Side-chain requirements for a nanobody against a cyanobacterial receiver domain

A surface that sets exposed tryptophan, methionine and isoleucine beside arginine, lysine and aspartate poses a double problem: a binder must cover the nonpolar groups without leaving buried charges unpaired. Such a site lies on the target considered here, a response regulator from Cyanobacteriota with a CheY-like receiver domain and a winged-helix DNA-binding domain. The binder is a nanobody of 123 residues. Every structure is a model, and every verdict on binding is predicted from the modeled interface, not measured.

Target sequence: MSQILIVEDSKLEADKLKKCLEGQGFSILVVTSGEEAEIRLKTFKPNLIVLDVILPGESGFELCRKLKTEPATQSIPIVIYSTKDKQIDRTWGDMSGADAYLSKTVDEPTLLQTVNRLLG

Starting nanobody: EVQVVESGGGLVQPGGSLRLSCAASGFTFSSGYQDMAWYRQAPGNQHERVAIIFSNGSTNYPDSVKGRFTISRDNAKNTGYLQMNSLKSEDTAVYYCARGIFSYSTDDLSVYWGQGTQVTVSS

Backbone model:
Amino acid sequence: MSQILIVEDSKLEADKLKKCLEGQGFSILVVTSGEEAEIRLKTFKPNLIVLDVILPGESGFELCRKLKTEPATQSIPIVIYSTKDKQIDRTWGDMSGADAYLSKTVDEPTLLQTVNRLLG
Amino acid sequence: EVQVVESGGGLVQPGGSLRLSCAASGFTFSSGYQDMAWYRQAPGNQHERVAIIFSNGSTNYPDSVKGRFTISRDNAKNTGYLQMNSLKSEDTAVYYCARGIFSYSTDDLSVYWGQGTQVTVSS
């Protein structure tokens, strides 16, 4: 069973993501900040991370770069999923090492296709 | 004042190799969080990142080029490189070097792009 970590501080958005992904048979853990994600990742190795960049404290861009520069986590695919979808935001996510950048406006098939592609 | 210049593109047969260079002036790799990436764009397609090297030396590649492309840098020469091996016709594109400077305190990214170098893979 593939395990997905969701980093999202909005309960509404997290519940929507969790319901969508659990419907595909994934095991879901939700955390609400970058700091919480870092703590959980010390002992939990998900197969993929879905990451909002708008977070309390540390931004999701900063978190993405940290995870991609640490040997323990650099191989975990990261999908940025955010309302920040201007070109500069996408460049920031891409230069932080994200494996995909999706606007929260994409439909569920697009989200699921992206997740399944990165899980291989 | 900051300049990024790519070189090393050209015409090569399938299976061949090329080494691209990305020379920079106005800053150095030893200055803070300076990352480098290579992008490519073929006609009608979006930019695709094909390699990134972070300031701590970590690298990442998409599956389309993993095992064939290698990003590296020489801090003394303020120059980055992309070694491209086992080239395929689908690698034909303009290749761009991007140098990024991150400021997390202001949530700003400064990215400096070169003008691009053409790589053509055809028999």

Numbering runs sequentially along each chain and follows no antibody scheme. In the starting model, binder D35 forms a salt bridge with target R65, while framework residues Y39 and R49 engage target D94. CDR2 lies against target R65, K68, T69, M95 and S96, and CDR3 reaches target T91, W92 and M95. Each mutant is made from, and compared with, the working design, meaning the best sequence up to that point.

With S58Q in CDR2, predicted affinity falls sharply. The serine rests against target T69 and hydrogen-bonds to its backbone, whereas the mutant cannot be placed reliably on the target. Glutamine can also donate a hydrogen bond, but its extra length probably does not suit so close an approach to the main chain.

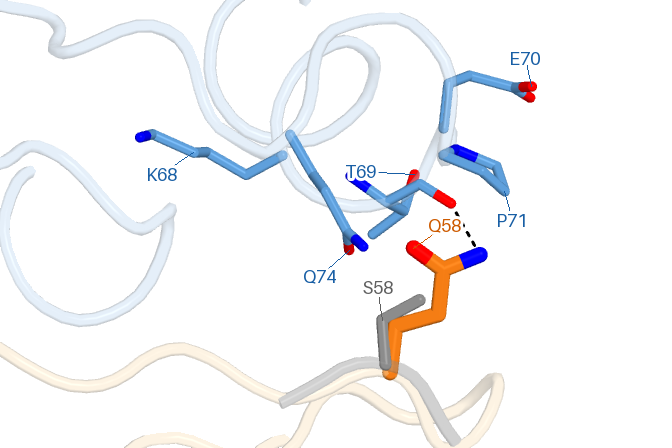
S58Q is shown with the old side chain in gray, the new one in orange, and target residues, including K68, T69 and Q74, in blue. The close-ups each come from a single predicted structure, whose polar contacts are dashed; the discussion ignores those that don't recur across predictions.

The CDR3 mutant S103T scores below the working design. Serine only grazes target W92, and threonine makes no lasting contact. The flanking binder residues suffer, however: F102 leaves target M95 and Y104 leaves target W92. The branched side chain may alter the conformation of the loop.

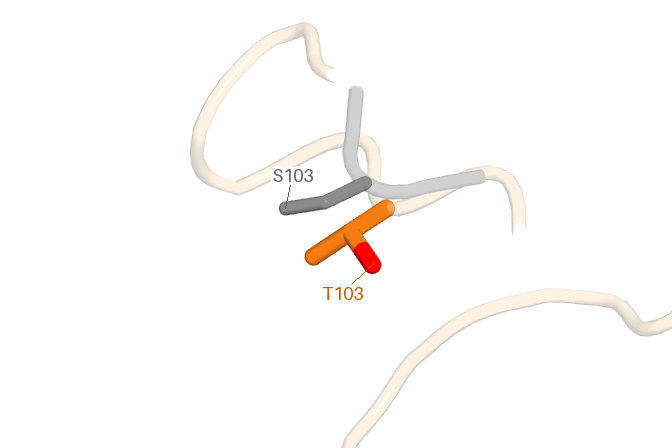
S103T is shown with no target residue near enough to draw.

F102L, also in CDR3, is predicted to be strongly advantageous and becomes the working design. Phenylalanine contacts only target M95, while leucine lies against both W92 and M95. The smaller, nonplanar side chain appears to fit these two hydrophobic residues better than a rigid ring does.

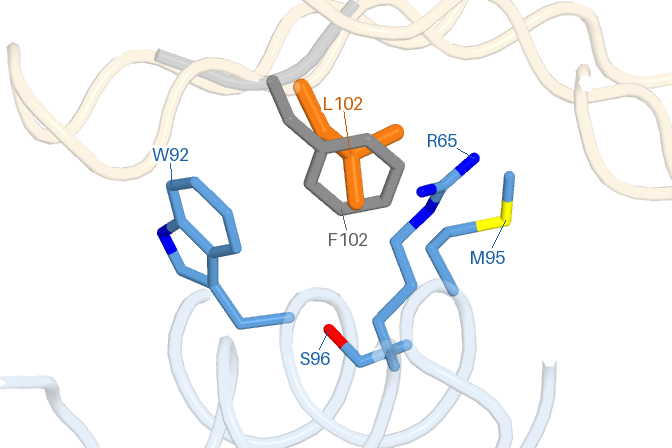
F102L is shown beside target R65, W92, M95 and S96.

S31D in CDR1 is computed to be highly unfavorable. Neither residue holds a contact with the target, yet the nanobody shifts, and a hydrogen bond from its N56 to the backbone of target T69 disappears. The local contacts do not explain this result.

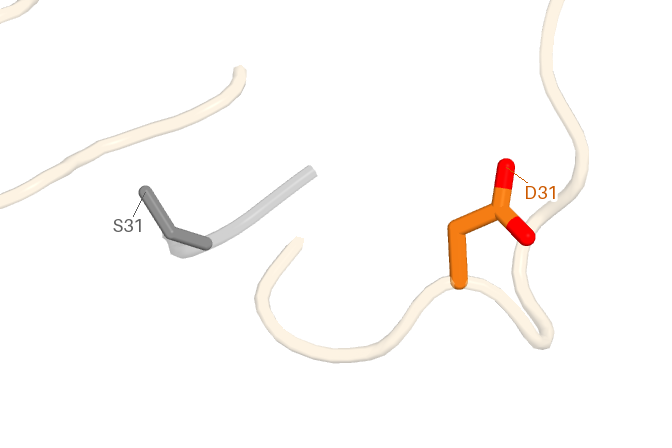
S31D is shown with the earlier binder superimposed on the mutant's pose and no target residue in range.

Predicted binding is greatly reduced by F54Y in CDR2. The phenylalanine sits among target R65, K68, T69 and S96, and with tyrosine no dependable complex emerges. Since the two differ by a single hydroxyl, this niche plausibly lacks either room or a partner for a polar group.

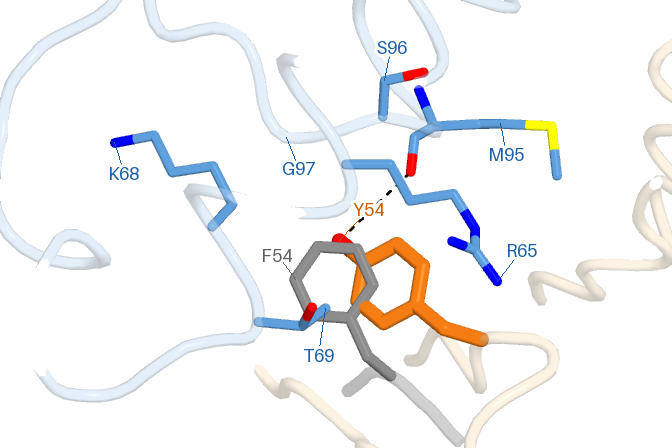
F54Y is shown among target residues including R65, K68, T69 and S96.

For the CDR3 mutant D108H+L109F, predicted affinity rises, and both substitutions are carried forward. D108 brushes target W92, while H108 has no stable partner. L109 contacts target T91 and W92, and F109 extends this to I88 and M95. Binder A98 also gains target M95, and V111 gains T91, although binder N56 loses its hydrogen bond to target T69, L102 leaves M95 and Y104 leaves R65. Broader hydrophobic coverage by the ring is a likely cause, but the two substitutions are not tested apart.

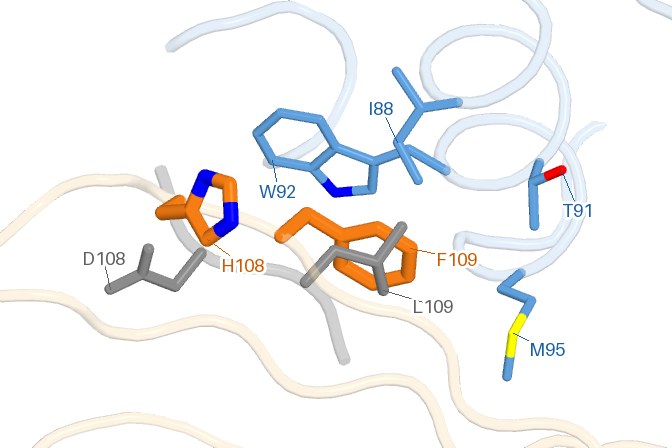
D108H+L109F is shown with target I88, T91, W92 and M95.

F54E+S55L in CDR2 is predicted to be severely damaging. It removes both the ring that lies across target R65, K68, T69 and S96 and the hydroxyl that bonds to R65, and the mutant has no trustworthy placement. Glutamate might seem suited to these basic neighbors, but any attraction apparently fails to offset the combined loss.

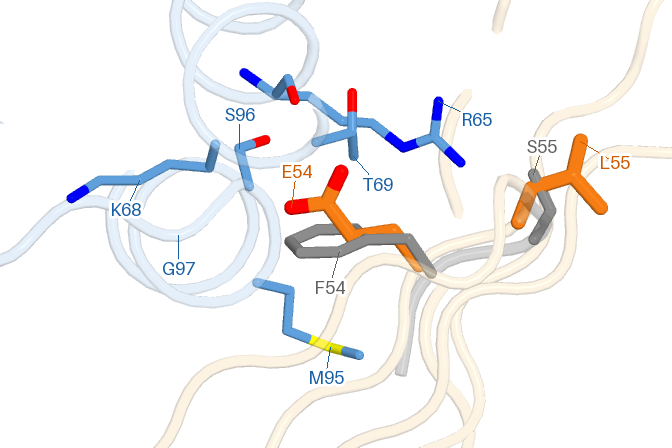
F54E+S55L is overlaid on the earlier pose, near target R65, K68, T69 and S96.

F109S scores far below the working design. The CDR3 ring spans target I88, T91, W92 and M95, and with serine in its place the model finds no convincing binding mode. A small polar residue presumably cannot cover this patch, which supports a central role for position 109.

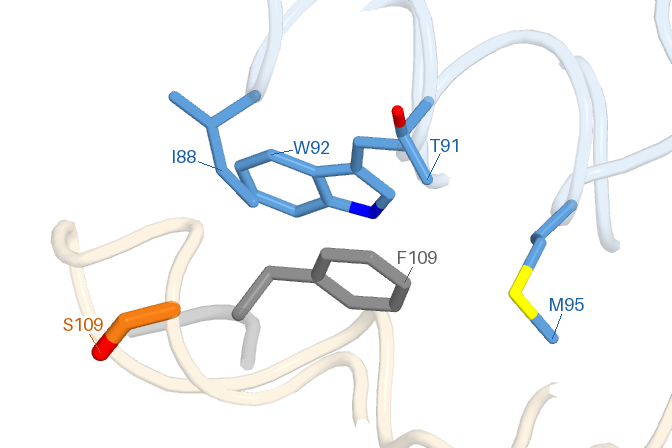
F109S is overlaid on the earlier pose, beside target I88, T91, W92 and M95.

N56T+N60Y in CDR2 is computed to be favorable, and the pair joins the working design. T56 meets target T69 more lightly than N56 does. Whereas N60 only skims target K68 and Q74, Y60 rests against K68, Q74 and G97 and hydrogen-bonds to K68 and D99. Binder R49 also recovers contact with target G97 and a hydrogen bond to the backbone of target A98. The reach of tyrosine offers an explanation, though a contribution from T56 cannot be excluded.

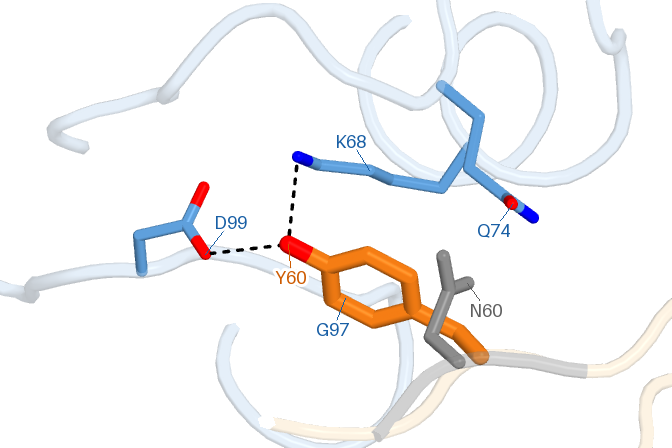
N60Y is shown with target K68, Q74, G97 and D99.

Predicted affinity falls steeply with G100M+F109Y in CDR3. Glycine scarcely reaches target M95, whereas methionine contacts both W92 and M95. Y109 keeps target I88 and W92 and adds a hydrogen bond to the I88 backbone, but gives up M95. The methionine may crowd the ring, or the hydroxyl may draw it away; added contacts need not mean a better fit.

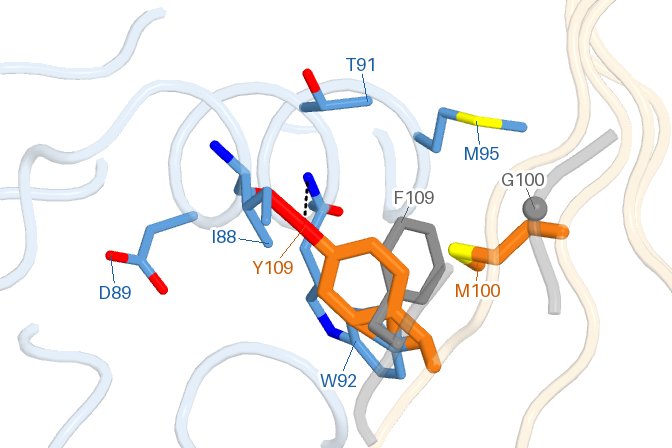
G100M+F109Y is shown against target I88, D89, T91, W92 and M95.

Y33W+V111Y, spanning CDR1 and CDR3, is predicted to be very damaging. Y33 lies against target R65 and hydrogen-bonds to W92, while V111 contacts target I88, T91 and M95. The mutant docks differently, with W33 against target V53 and S59 and bonded to the L55 backbone, and Y111 on target W92. One or both larger residues probably cannot fit the original arrangement.

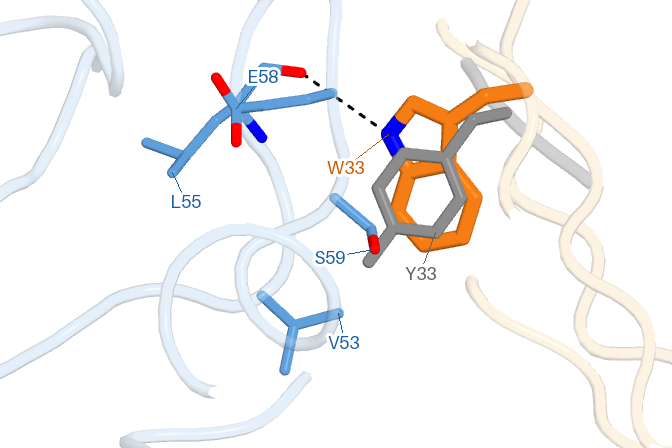
Y33W is shown near target V53, L55, E58 and S59, with the earlier binder superimposed on the mutant's pose.

In the CDR3 mutant R99A+V111A, predicted binding is much reduced. Binder R99 has only a marginal contact with target M95, whereas V111 covers target I88, T91 and M95. The double alanine mutant yields no reliable complex. Loss of the valine's packing is the more evident suspect, although the pair leaves this unresolved.

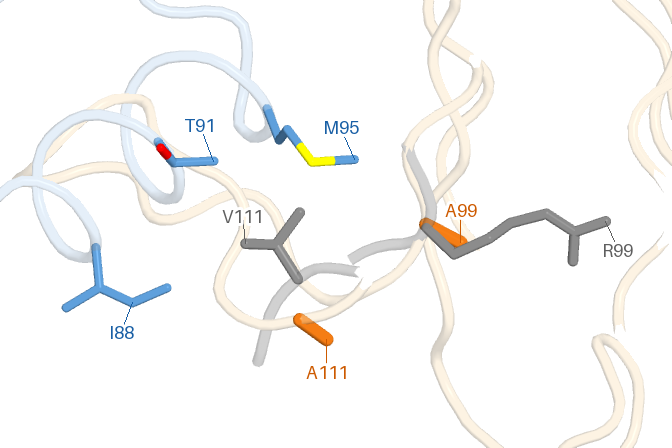
R99A+V111A is overlaid on the earlier pose, with target I88, T91 and M95.

T56R+Y60T in CDR2 is computed to be strongly unfavorable. The nanobody adopts another orientation, in which position 56 trades its light touch on target T69 for contact with target E62 and a salt bridge to E58. T60 merely grazes target R65, without the tyrosine's bonds to K68 and D99. The new ion pair seems a poor exchange for that network.

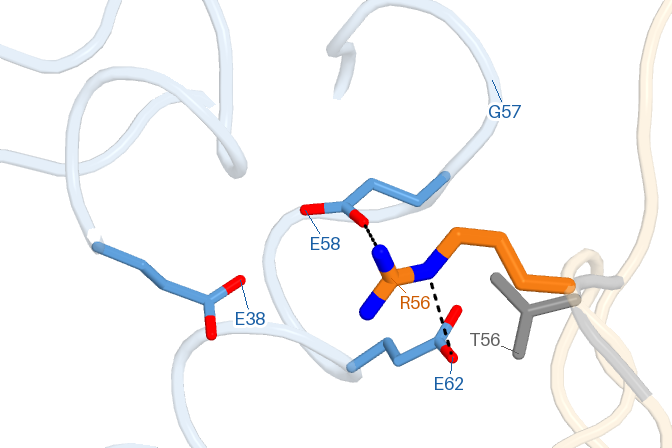
T56R is shown near target E38, G57, E58 and E62, with the earlier binder superimposed on the mutant's pose.

R99S in CDR3 leaves predicted binding essentially unchanged, and the working design keeps its arginine. Both residues sit at the very edge of target M95. The long, charged side chain thus appears dispensable, which points toward V111A as the trouble in the double alanine mutant without proving it.

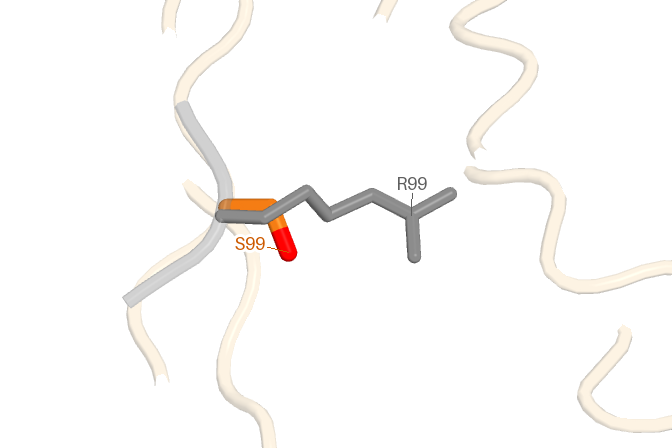
R99S is shown with no target residue close enough to include.

V111L in CDR3 scores far below the working design. Valine touches target I88, T91 and M95, but leucine retains only T91. Together with the alanine and tyrosine mutants, each of which carries a second substitution, this suggests that the position needs the compact shape of valine as well as its hydrophobicity.

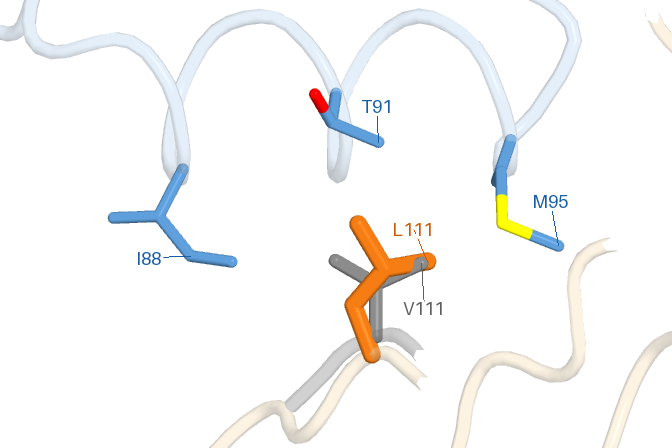
V111L is shown beside target I88, T91 and M95.

With S58D+F109V, in CDR2 and CDR3, predicted affinity falls by a wide margin. D58 stays against target T69 but loses the backbone hydrogen bond, and V109 keeps target W92 but not I88 or M95. Binder Y33 gains contacts with target E62 and W92, yet F54 leaves target K68, and hydrogen bonds from binder T59 to target Q74 and from Y60 to target D99 vanish. Both substitutions may contribute, since a carboxylate cannot donate as serine does and valine covers less than a ring.

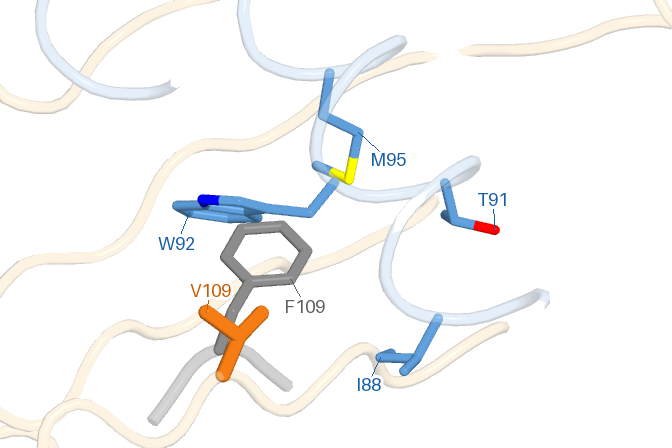
F109V is shown with target I88, T91, W92 and M95.

S58N+Y60N in CDR2 is predicted to be highly damaging. The nanobody shifts, so that N58 bonds to target E62 instead of the T69 backbone, and N60 lies against target R65 without the tyrosine's bonds to K68 and D99. Binder R49 loses target G97 and A98, and F54 loses K68. The asparagines find partners, but apparently cannot hold CDR2 in its former position.

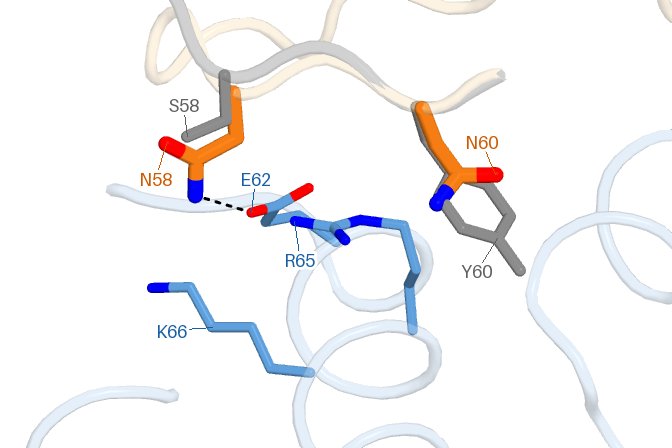
S58N+Y60N is shown near target E62, R65 and K66, with the earlier binder superimposed on the mutant's pose.

The best design overall is N56T+N60Y+F102L+D108H+L109F. Its predicted binding is greatly improved over the start, and its interface is modeled with confidence.

Final nanobody: EVQVVESGGGLVQPGGSLRLSCAASGFTFSSGYQDMAWYRQAPGNQHERVAIIFSTGSTYYPDSVKGRFTISRDNAKNTGYLQMNSLKSEDTAVYYCARGILSYSTDHFSVYWGQGTQVTVSS

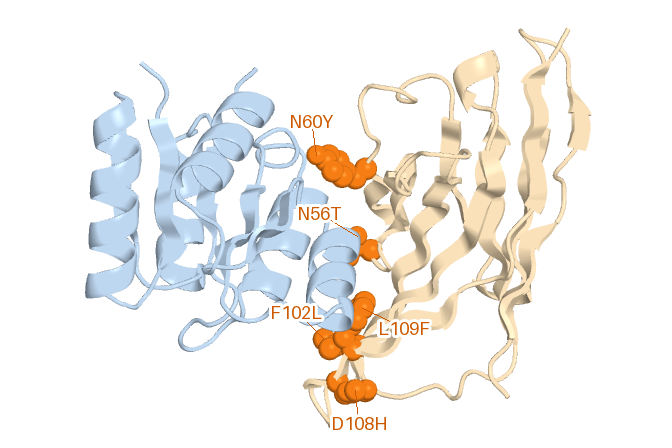
The final complex is shown with the target in pale blue, the binder in pale orange, and side chains that differ from the start as orange spheres.

The predictions favor a binder that covers target I88, T91, W92 and M95 with closely fitted nonpolar side chains: leucine at 102, phenylalanine at 109 and valine at 111, supported by binder I52 and A98. Along the polar border, they favor an unsubstituted phenyl ring at 54, a small hydrogen-bond donor at 58 for the backbone of target T69, and a tyrosine at 60 that reaches target K68 and D99. The model also retains binder Y33, D35 and S55 around target R65, and Y39 and R49 at target D94, although none of these is tested alone. Binder position 99 tolerates serine.

The changes to avoid, on these predictions, are adding polarity at binder positions 54 or 109, shrinking 60 or 109, enlarging 58 and resizing 111, with the caution that some of this evidence comes from paired substitutions. Aspartate at 31 and threonine at 103 are also disfavored, even though neither holds a contact with the target.